# Fitting a nanobody to a beta-helix protein from Haladaptatus

Let us begin with a phenylalanine. It sat in a loop of our target, a right-handed parallel beta-helix repeat-containing protein from Haladaptatus, and with nearby leucines it formed a greasy patch in a site otherwise rich in arginines and polar side chains.

The target sequence: MINASHVTVNGSGHTIKGRGVTDTTGVLVDNASGVSDVTIHSVRVVRWNRAIHVSNASSVTVRNVSAVRSTEGITVWNSSNVSIEHSRSARNLFGILVDNRSENVDYSTLHYYENQLNSTRGRGQVSS

The starting nanobody: QVQLVETGGGLVQAGGSLRLSCAASGRTSGINAMAWFRQAPGTEREFVALIYRGGSTIYADSVKGRFVISRDNDKNMAYLQMNSLKSEDTAIYYCGAIYFDEDYDDDNRGPELYWGQGTQVTVSS

Folding the sequences together gives this model.
Amino acid sequence: MINASHVTVNGSGHTIKGRGVTDTTGVLVDNASGVSDVTIHSVRVVRWNRAIHVSNASSVTVRNVSAVRSTEGITVWNSSNVSIEHSRSARNLFGILVDNRSENVDYSTLHYYENQLNSTRGRGQVSS
Amino acid sequence: QVQLVETGGGLVQAGGSLRLSCAASGRTSGINAMAWFRQAPGTEREFVALIYRGGSTIYADSVKGRFVISRDNDKNMAYLQMNSLKSEDTAIYYCGAIYFDEDYDDDNRGPELYWGQGTQVTVSS
Repeated sequence: MINASHVTVNGSGHTIKGRGVTDTTGVLVDNASGVSDVTIHSVRVVRWNRAIHVSNASSVTVRNVSAVRSTEGITVWNSSNVSIEHSRSARNLFGILVDNRSENVDYSTLHYYENQLNSTRGRGQVSS
Repeated sequence: QVQLVETGGGLVQAGGSLRLSCAASGRTSGINAMAWFRQAPGTEREFVALIYRGGSTIYADSVKGRFVISRDNDKNMAYLQMNSLKSEDTAIYYCGAIYFDEDYDDDNRGPELYWGQGTQVTVSS
């Protein structure tokens, strides 16, 4: 969980693999008070309920990541200025899910492969 | 290996309410989430709502605030309470189950998705 501002997470090309257990998240960016200036890069996130989840955040860069074999590949909720760059979302139910509270979400270089739904607009509530 | 049966569809006046139920049977221990999708004639299948086993939910923007998804894990049931119905809600509603096979670790596979046969909801003006 990334709940502090001014953080860079370098996965160094490693894989973060889950067991598909309910309400689990691979990489979570969230804070009820907000977080800003977060970069996540060079990581493969596999077999989670939520592979990569960005919530209540601003100025987030997700670069060179793969979100794979999850229910939610990449999720952006209540966040602004989010850039998903040169990344892959594959074999998920949702490739990317963006809610209507989020603004300036650029995923033009996100590559989709064999998702049930590539891009979906939707809003939810995460159980704590 | 998972069977899904929807009930509760029907004809309802605009502004009315309807509750859909979905019963899951078979190998239900691997069901991670249950969901509702819908399809109107001449359109693509559309996501409506999803609930994880732990209770977290996702709603499509078009139904947020009017529809409530819930589930009973002990009974392997999911429910969709539909309020303030509009004519554009007219569709066949499909229950889905998202299944993770914990014994099968293959990078070429995503979560398995099982569907029911659907139940018709018709909203008259």

Every structure and every verdict on binding here was computed, and none was measured. Residues are numbered sequentially along each chain, not by an antibody scheme.

In the starting model, the nanobody's framework Phe47 lay against that phenylalanine, target Phe94. CDR2 paired its backbone with the target strand holding Arg123 and Gln125, CDR1 touched the loop around Thr22, and CDR3 stretched across the target's Arg47, Arg69 and Arg91. Each variant was made from the best design so far and compared with it.

## 1. Ser56Leu

With Ser56Leu in CDR2, predicted affinity fell. The serine had hydrogen-bonded to target Asp23 and the backbone of Ser127 while resting on Val126. Leucine touched only Gln125, and the binder's neighboring Gly54 lost its own bond to Asp23. A small hydroxyl probably suited this polar corner better than a branched hydrocarbon, and the serine stayed.

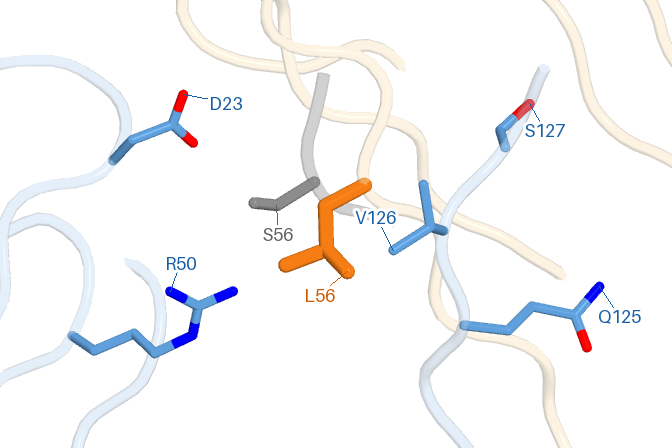
Ser56Leu, with the old side chain in gray, the new one in orange, and target residues including Asp23, Gln125 and Ser127 in blue. In every panel, a dashed line is a polar contact in that particular model; the discussion ignores those that don't recur across predictions.

## 2. Ile58Thr and Asn108Ile

Ile58Thr in CDR2 and Asn108Ile in CDR3 together left predicted affinity about level. Ile58 had leaned on target Glu72 and Leu97. Threonine kept the Leu97 contact and hydrogen-bonded to Arg50 and Glu72, perhaps making up with polar bonds what it lost in packing. Position 108 held target Arg91 through its backbone before and after. Neither change was kept.

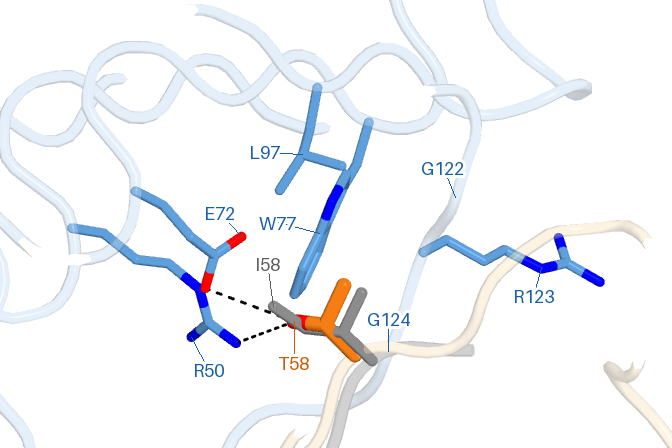
Ile58Thr among target residues including Arg50, Glu72 and Leu97.

## 3. Gly54Asp and Tyr59Asn

The CDR2 pair Gly54Asp and Tyr59Asn was favored by the calculation. The glycine's backbone bonds to target Asp23 and Ser127 gave way to an aspartate lying against Thr22, close to the like charge of Asp23. Position 59 kept its backbone pairing with target Arg123.

Nearby, binder Asn32 traded a bond to target Gly20 for one to Thr22, and binder Leu50 and Tyr52 reached Phe94 and Thr22, respectively. That resettling may have outweighed the repulsion, though neither change could be credited alone. Both entered the best design so far.

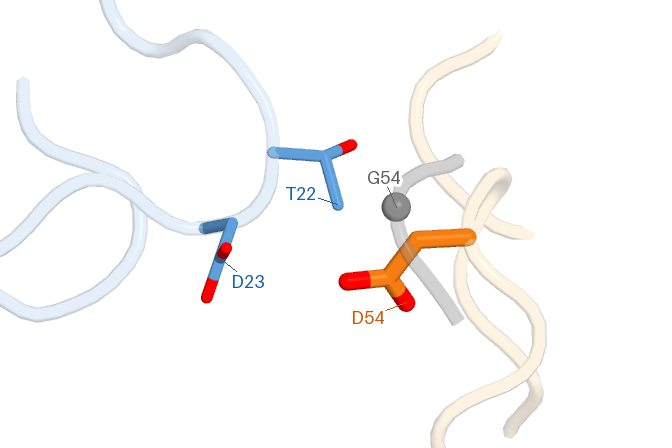
Gly54Asp beside target Thr22 and Asp23.

## 4. Asn108Glu

Asn108Glu in CDR3 was computed to be roughly neutral. A salt bridge with target Arg91 replaced the backbone hydrogen bond to that residue, while binder Asp106 lost its bond to target Arg69. An acid is a natural partner for arginine, but gains and losses apparently cancelled, and Asn108 remained.

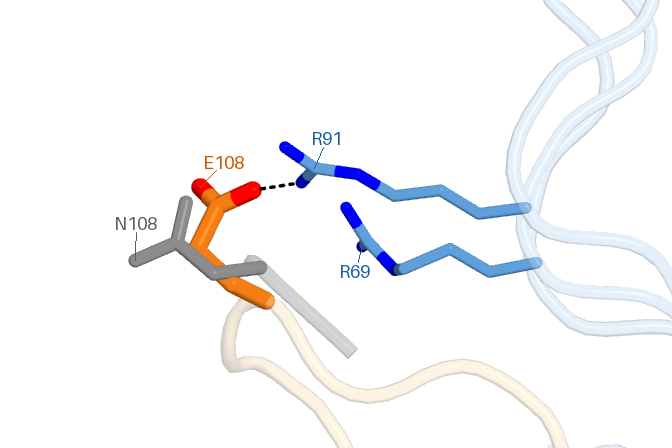
Asn108Glu with target Arg69 and Arg91.

## 5. Asn59Tyr and Tyr104Asp

The variant combining the reversal Asn59Tyr with Tyr104Asp in CDR3 was expected to be a weaker binder. Both positions kept their backbone bonds, 59 to target Arg123 and 104 to Arg47. The losses lay elsewhere: binder Ile58 left target Glu72, Asn108 lost its backbone bond to Arg91, and Pro111 left Asn92. This suggested an indirect effect, which either change could have caused, and both were dropped.

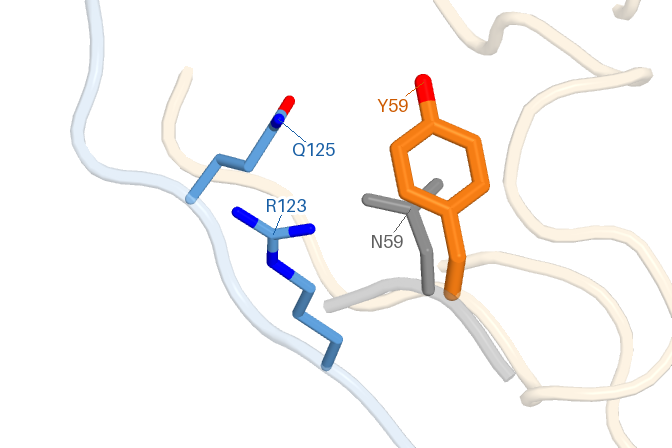
Asn59Tyr alongside target Arg123 and Gln125.

## 6. Tyr104Glu

Tyr104Glu alone made little difference to predicted affinity and was not adopted. The backbone bond to target Arg47 survived, although binder Asp105 lost a salt bridge with target Arg69. Tolerance of an acid here hinted that Asn59Tyr had been the trouble in the previous variant, but glutamate is not aspartate, so the case remained open.

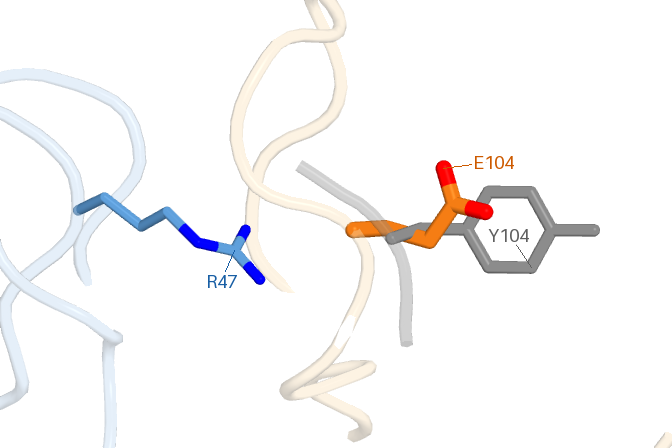
Tyr104Glu next to target Arg47.

## 7. Asp54Phe

The calculation was indifferent to Asp54Phe in CDR2. Phenylalanine still lay against target Thr22 and removed the like charge near Asp23. Bonds to target Ser127 formed from its backbone and from binder Ser56, while Asn32 lost one to the backbone of Thr22. With such different side chains faring alike, the charge at 54 seemed unimportant. Asp54 was retained.

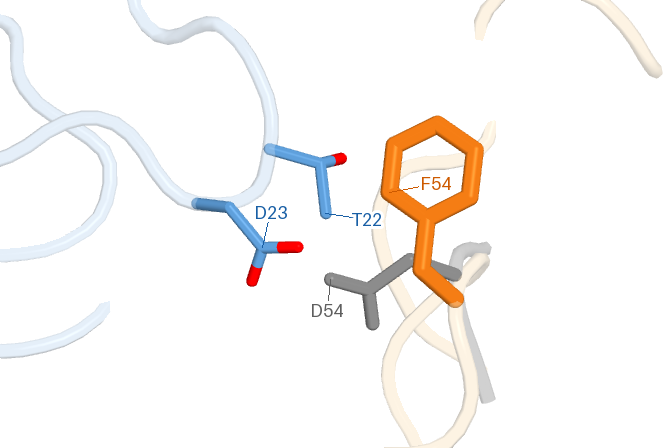
Asp54Phe near target Thr22 and Asp23.

## 8. Phe100Tyr and Arg109Lys

Predicted affinity held steady with Phe100Tyr and Arg109Lys, both in CDR3. Phe100 had rested on target Gly20 and Ser70; tyrosine kept Gly20 and exchanged the Ser70 contact for hydrogen bonds to Thr71. Lysine, like the arginine before it, bonded to target Arg69 through its backbone. The new polar bonds may only have repaid the cost of taking a hydroxyl out of water. The pair was set aside.

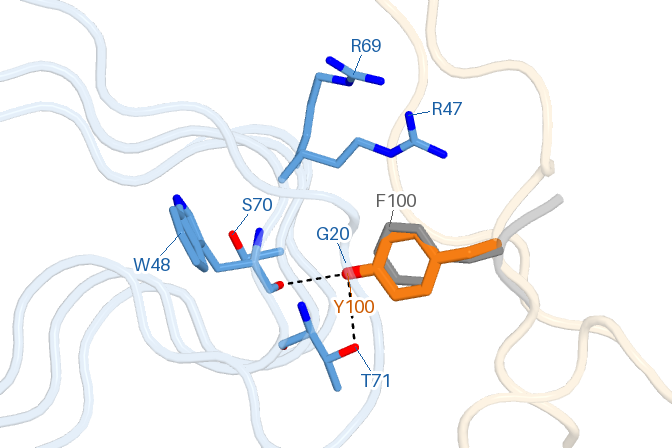
Phe100Tyr amid target residues including Gly20, Ser70 and Thr71.

## 9. Ile58Val

Ile58Val in CDR2 was disfavored by the calculation. Isoleucine by now spanned target Glu72, Phe94 and Leu97, whereas valine, a carbon shorter, reached only Leu97. Recall that the similarly sized threonine had been tolerated, albeit with a second change. Valine probably gave up packing with no hydrogen bonds to offer in return, and Ile58 stayed.

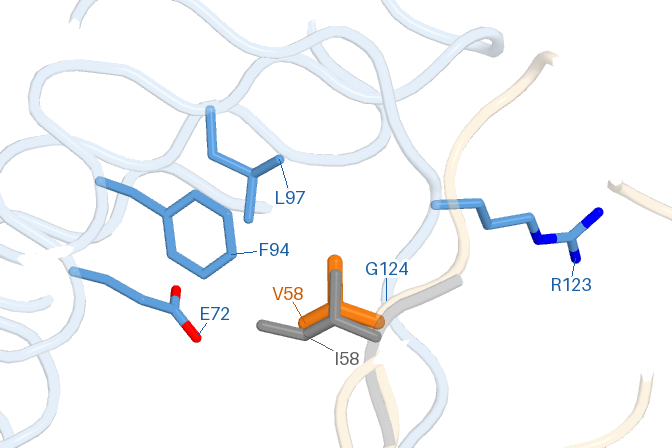
Ile58Val facing target Glu72, Phe94 and Leu97.

## 10. Ile58Ala

Ile58Ala was expected to be a far weaker binder and was discarded. The nanobody could no longer be placed reliably on the target, so there were no new contacts to inspect. Presumably a lone methyl could not fill the space against target Glu72, Phe94 and Leu97, extending the trend seen with valine.

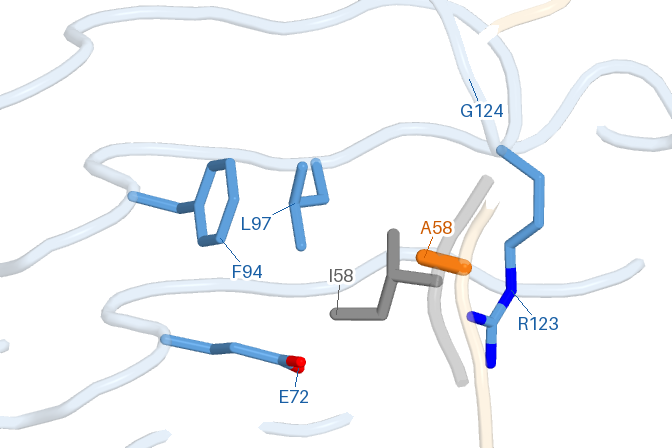
Ile58Ala, shown with target Glu72, Phe94 and Leu97.

## 11. Tyr52Asp

Predicted affinity fell sharply with Tyr52Asp in CDR2. The tyrosine had nestled against target Thr22, Asn49 and Thr71 and hydrogen-bonded to Glu72. The variant yielded no trustworthy complex, but a likely explanation was that aspartate removed the broad ring and brought negative charge near the target's Asp23 and Glu72. Tyr52 remained.

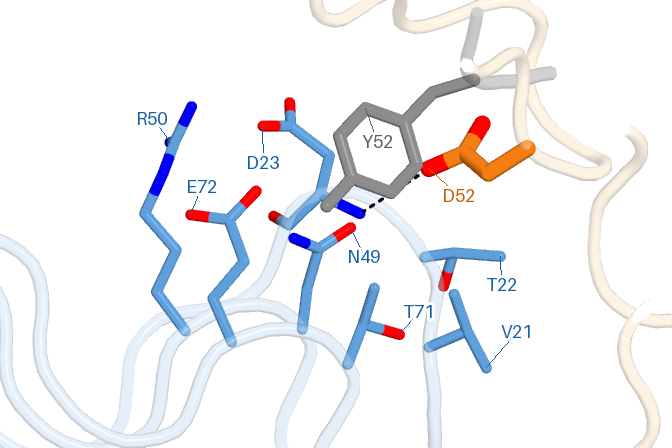
Tyr52Asp among target residues including Thr22, Asn49, Thr71 and Glu72.

## 12. Asp106Tyr and Asn108Asp

Asp106Tyr with Asn108Asp, both in CDR3, was expected to bind about as well as the best design so far. The backbone bonds from 106 to target Arg69 and from 108 to Arg91 persisted, and Asp108 added a salt bridge with Arg91. Once again, offering that arginine an acid brought no evident benefit, possibly because water competes well for surface charges. Neither change went forward.

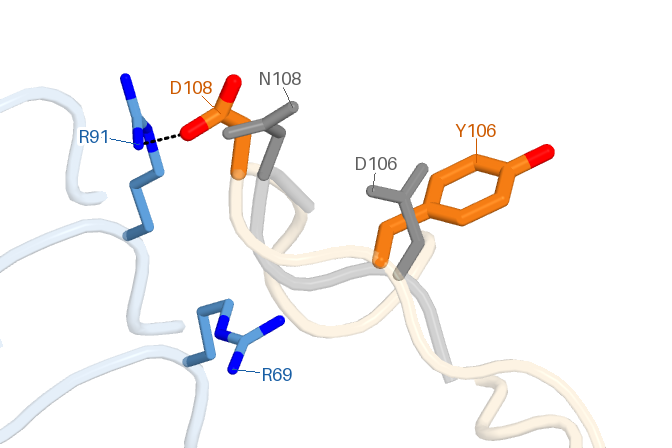
Asn108Asp and Asp106Tyr with target Arg69 and Arg91.

## 13. Asp103Pro

Asp103Pro in CDR3 was computed to be favorable and joined the best design so far. Neither residue made lasting contact with the target. Elsewhere, framework Phe47 reached target Thr120, and Asp61 touched Asn100 and formed a salt bridge with Arg121, while binder Asn32 lost hydrogen bonds and Asp105 lost its bridge to target Lys17.

These contacts did not clearly explain the gain. Proline may have stiffened the loop, or it may have helped to remove an acid from a crowded run of them.

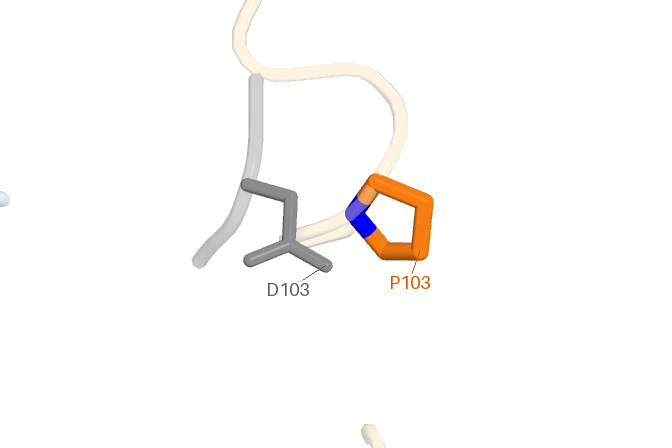
Asp103Pro, with no target residue close enough to be drawn.

## 14. Leu50Tyr and Gly110Tyr

The calculation strongly disfavored Leu50Tyr in CDR2 combined with Gly110Tyr in CDR3. Leu50 had sat against target Phe94, and Gly110 had only grazed Arg69 and Arg91. No dependable arrangement emerged with the tyrosines in place. Either ring might have crowded the interface, or the loop might have needed glycine's flexibility. Both changes were rejected.

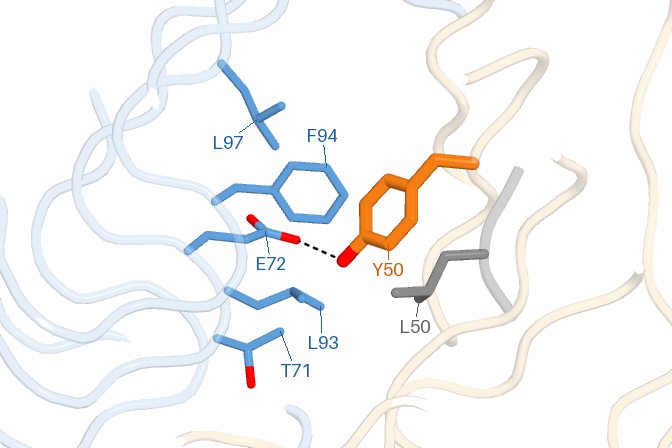
Leu50Tyr with target residues including Leu93, Phe94 and Leu97.

## 15. Asn32His and Leu113Ile

With Asn32His in CDR1 and Leu113Ile in CDR3, predicted affinity rose, and both were kept. Asn32 had hydrogen-bonded to target Thr22. Histidine, whose ring can both donate and accept hydrogen bonds, kept that link, pressed against Thr22, and bonded to Asn49 and Thr71 as well. Position 113 touched target Gln116 either way. The contacts pointed toward the histidine, but no variant separated the two changes.

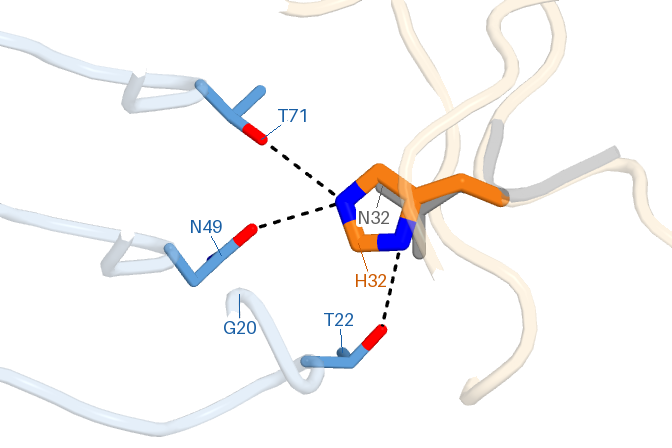
Asn32His with target Gly20, Thr22, Asn49 and Thr71.

## What this target wanted

That variant was the best overall, carrying Asn32His, Gly54Asp, Tyr59Asn, Asp103Pro and Leu113Ile. Its interface was modelled with confidence, and it was expected to be a far stronger binder than the starting nanobody.

The final sequence: QVQLVETGGGLVQAGGSLRLSCAASGRTSGIHAMAWFRQAPGTEREFVALIYRDGSTINADSVKGRFVISRDNDKNMAYLQMNSLKSEDTAIYYCGAIYFDEPYDDDNRGPEIYWGQGTQVTVSS

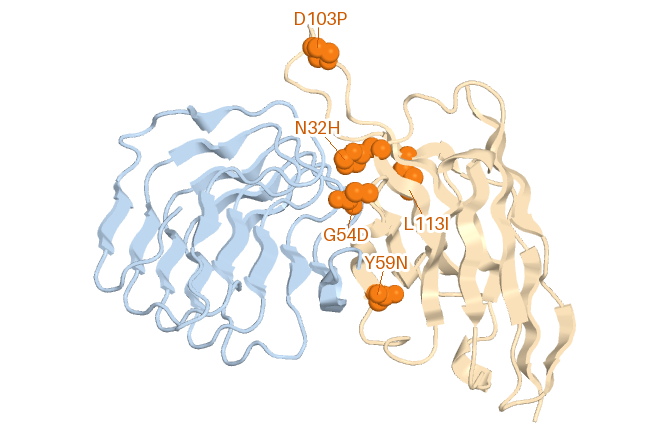
The whole final complex, with the target in pale blue, the binder in pale orange, and side chains that differ from the start as orange spheres.

So what should we take away? The predictions favored a closely fitted CDR2: tyrosine at 52 reaching target Glu72, a small hydroxyl at 56, and isoleucine at 58 against Phe94 and Leu97, with threonine a possible substitute. Binder Phe47 and Leu50 completed the cover over Phe94. Histidine at 32, among the target's polar loops, and asparagine at 59, along its strand, were also favored, each as half of a pair.

In CDR3, the predictions favored proline at 103, away from the target surface, while positions that held the target's arginines through backbone bonds accepted varied side chains. Extra salt bridges to Arg91 earned no clear gain. By these calculations, the things to avoid were leucine at 56, a shorter hydrocarbon at 58, aspartate in place of the ring at 52, and bulky rings at 50 and 110 together.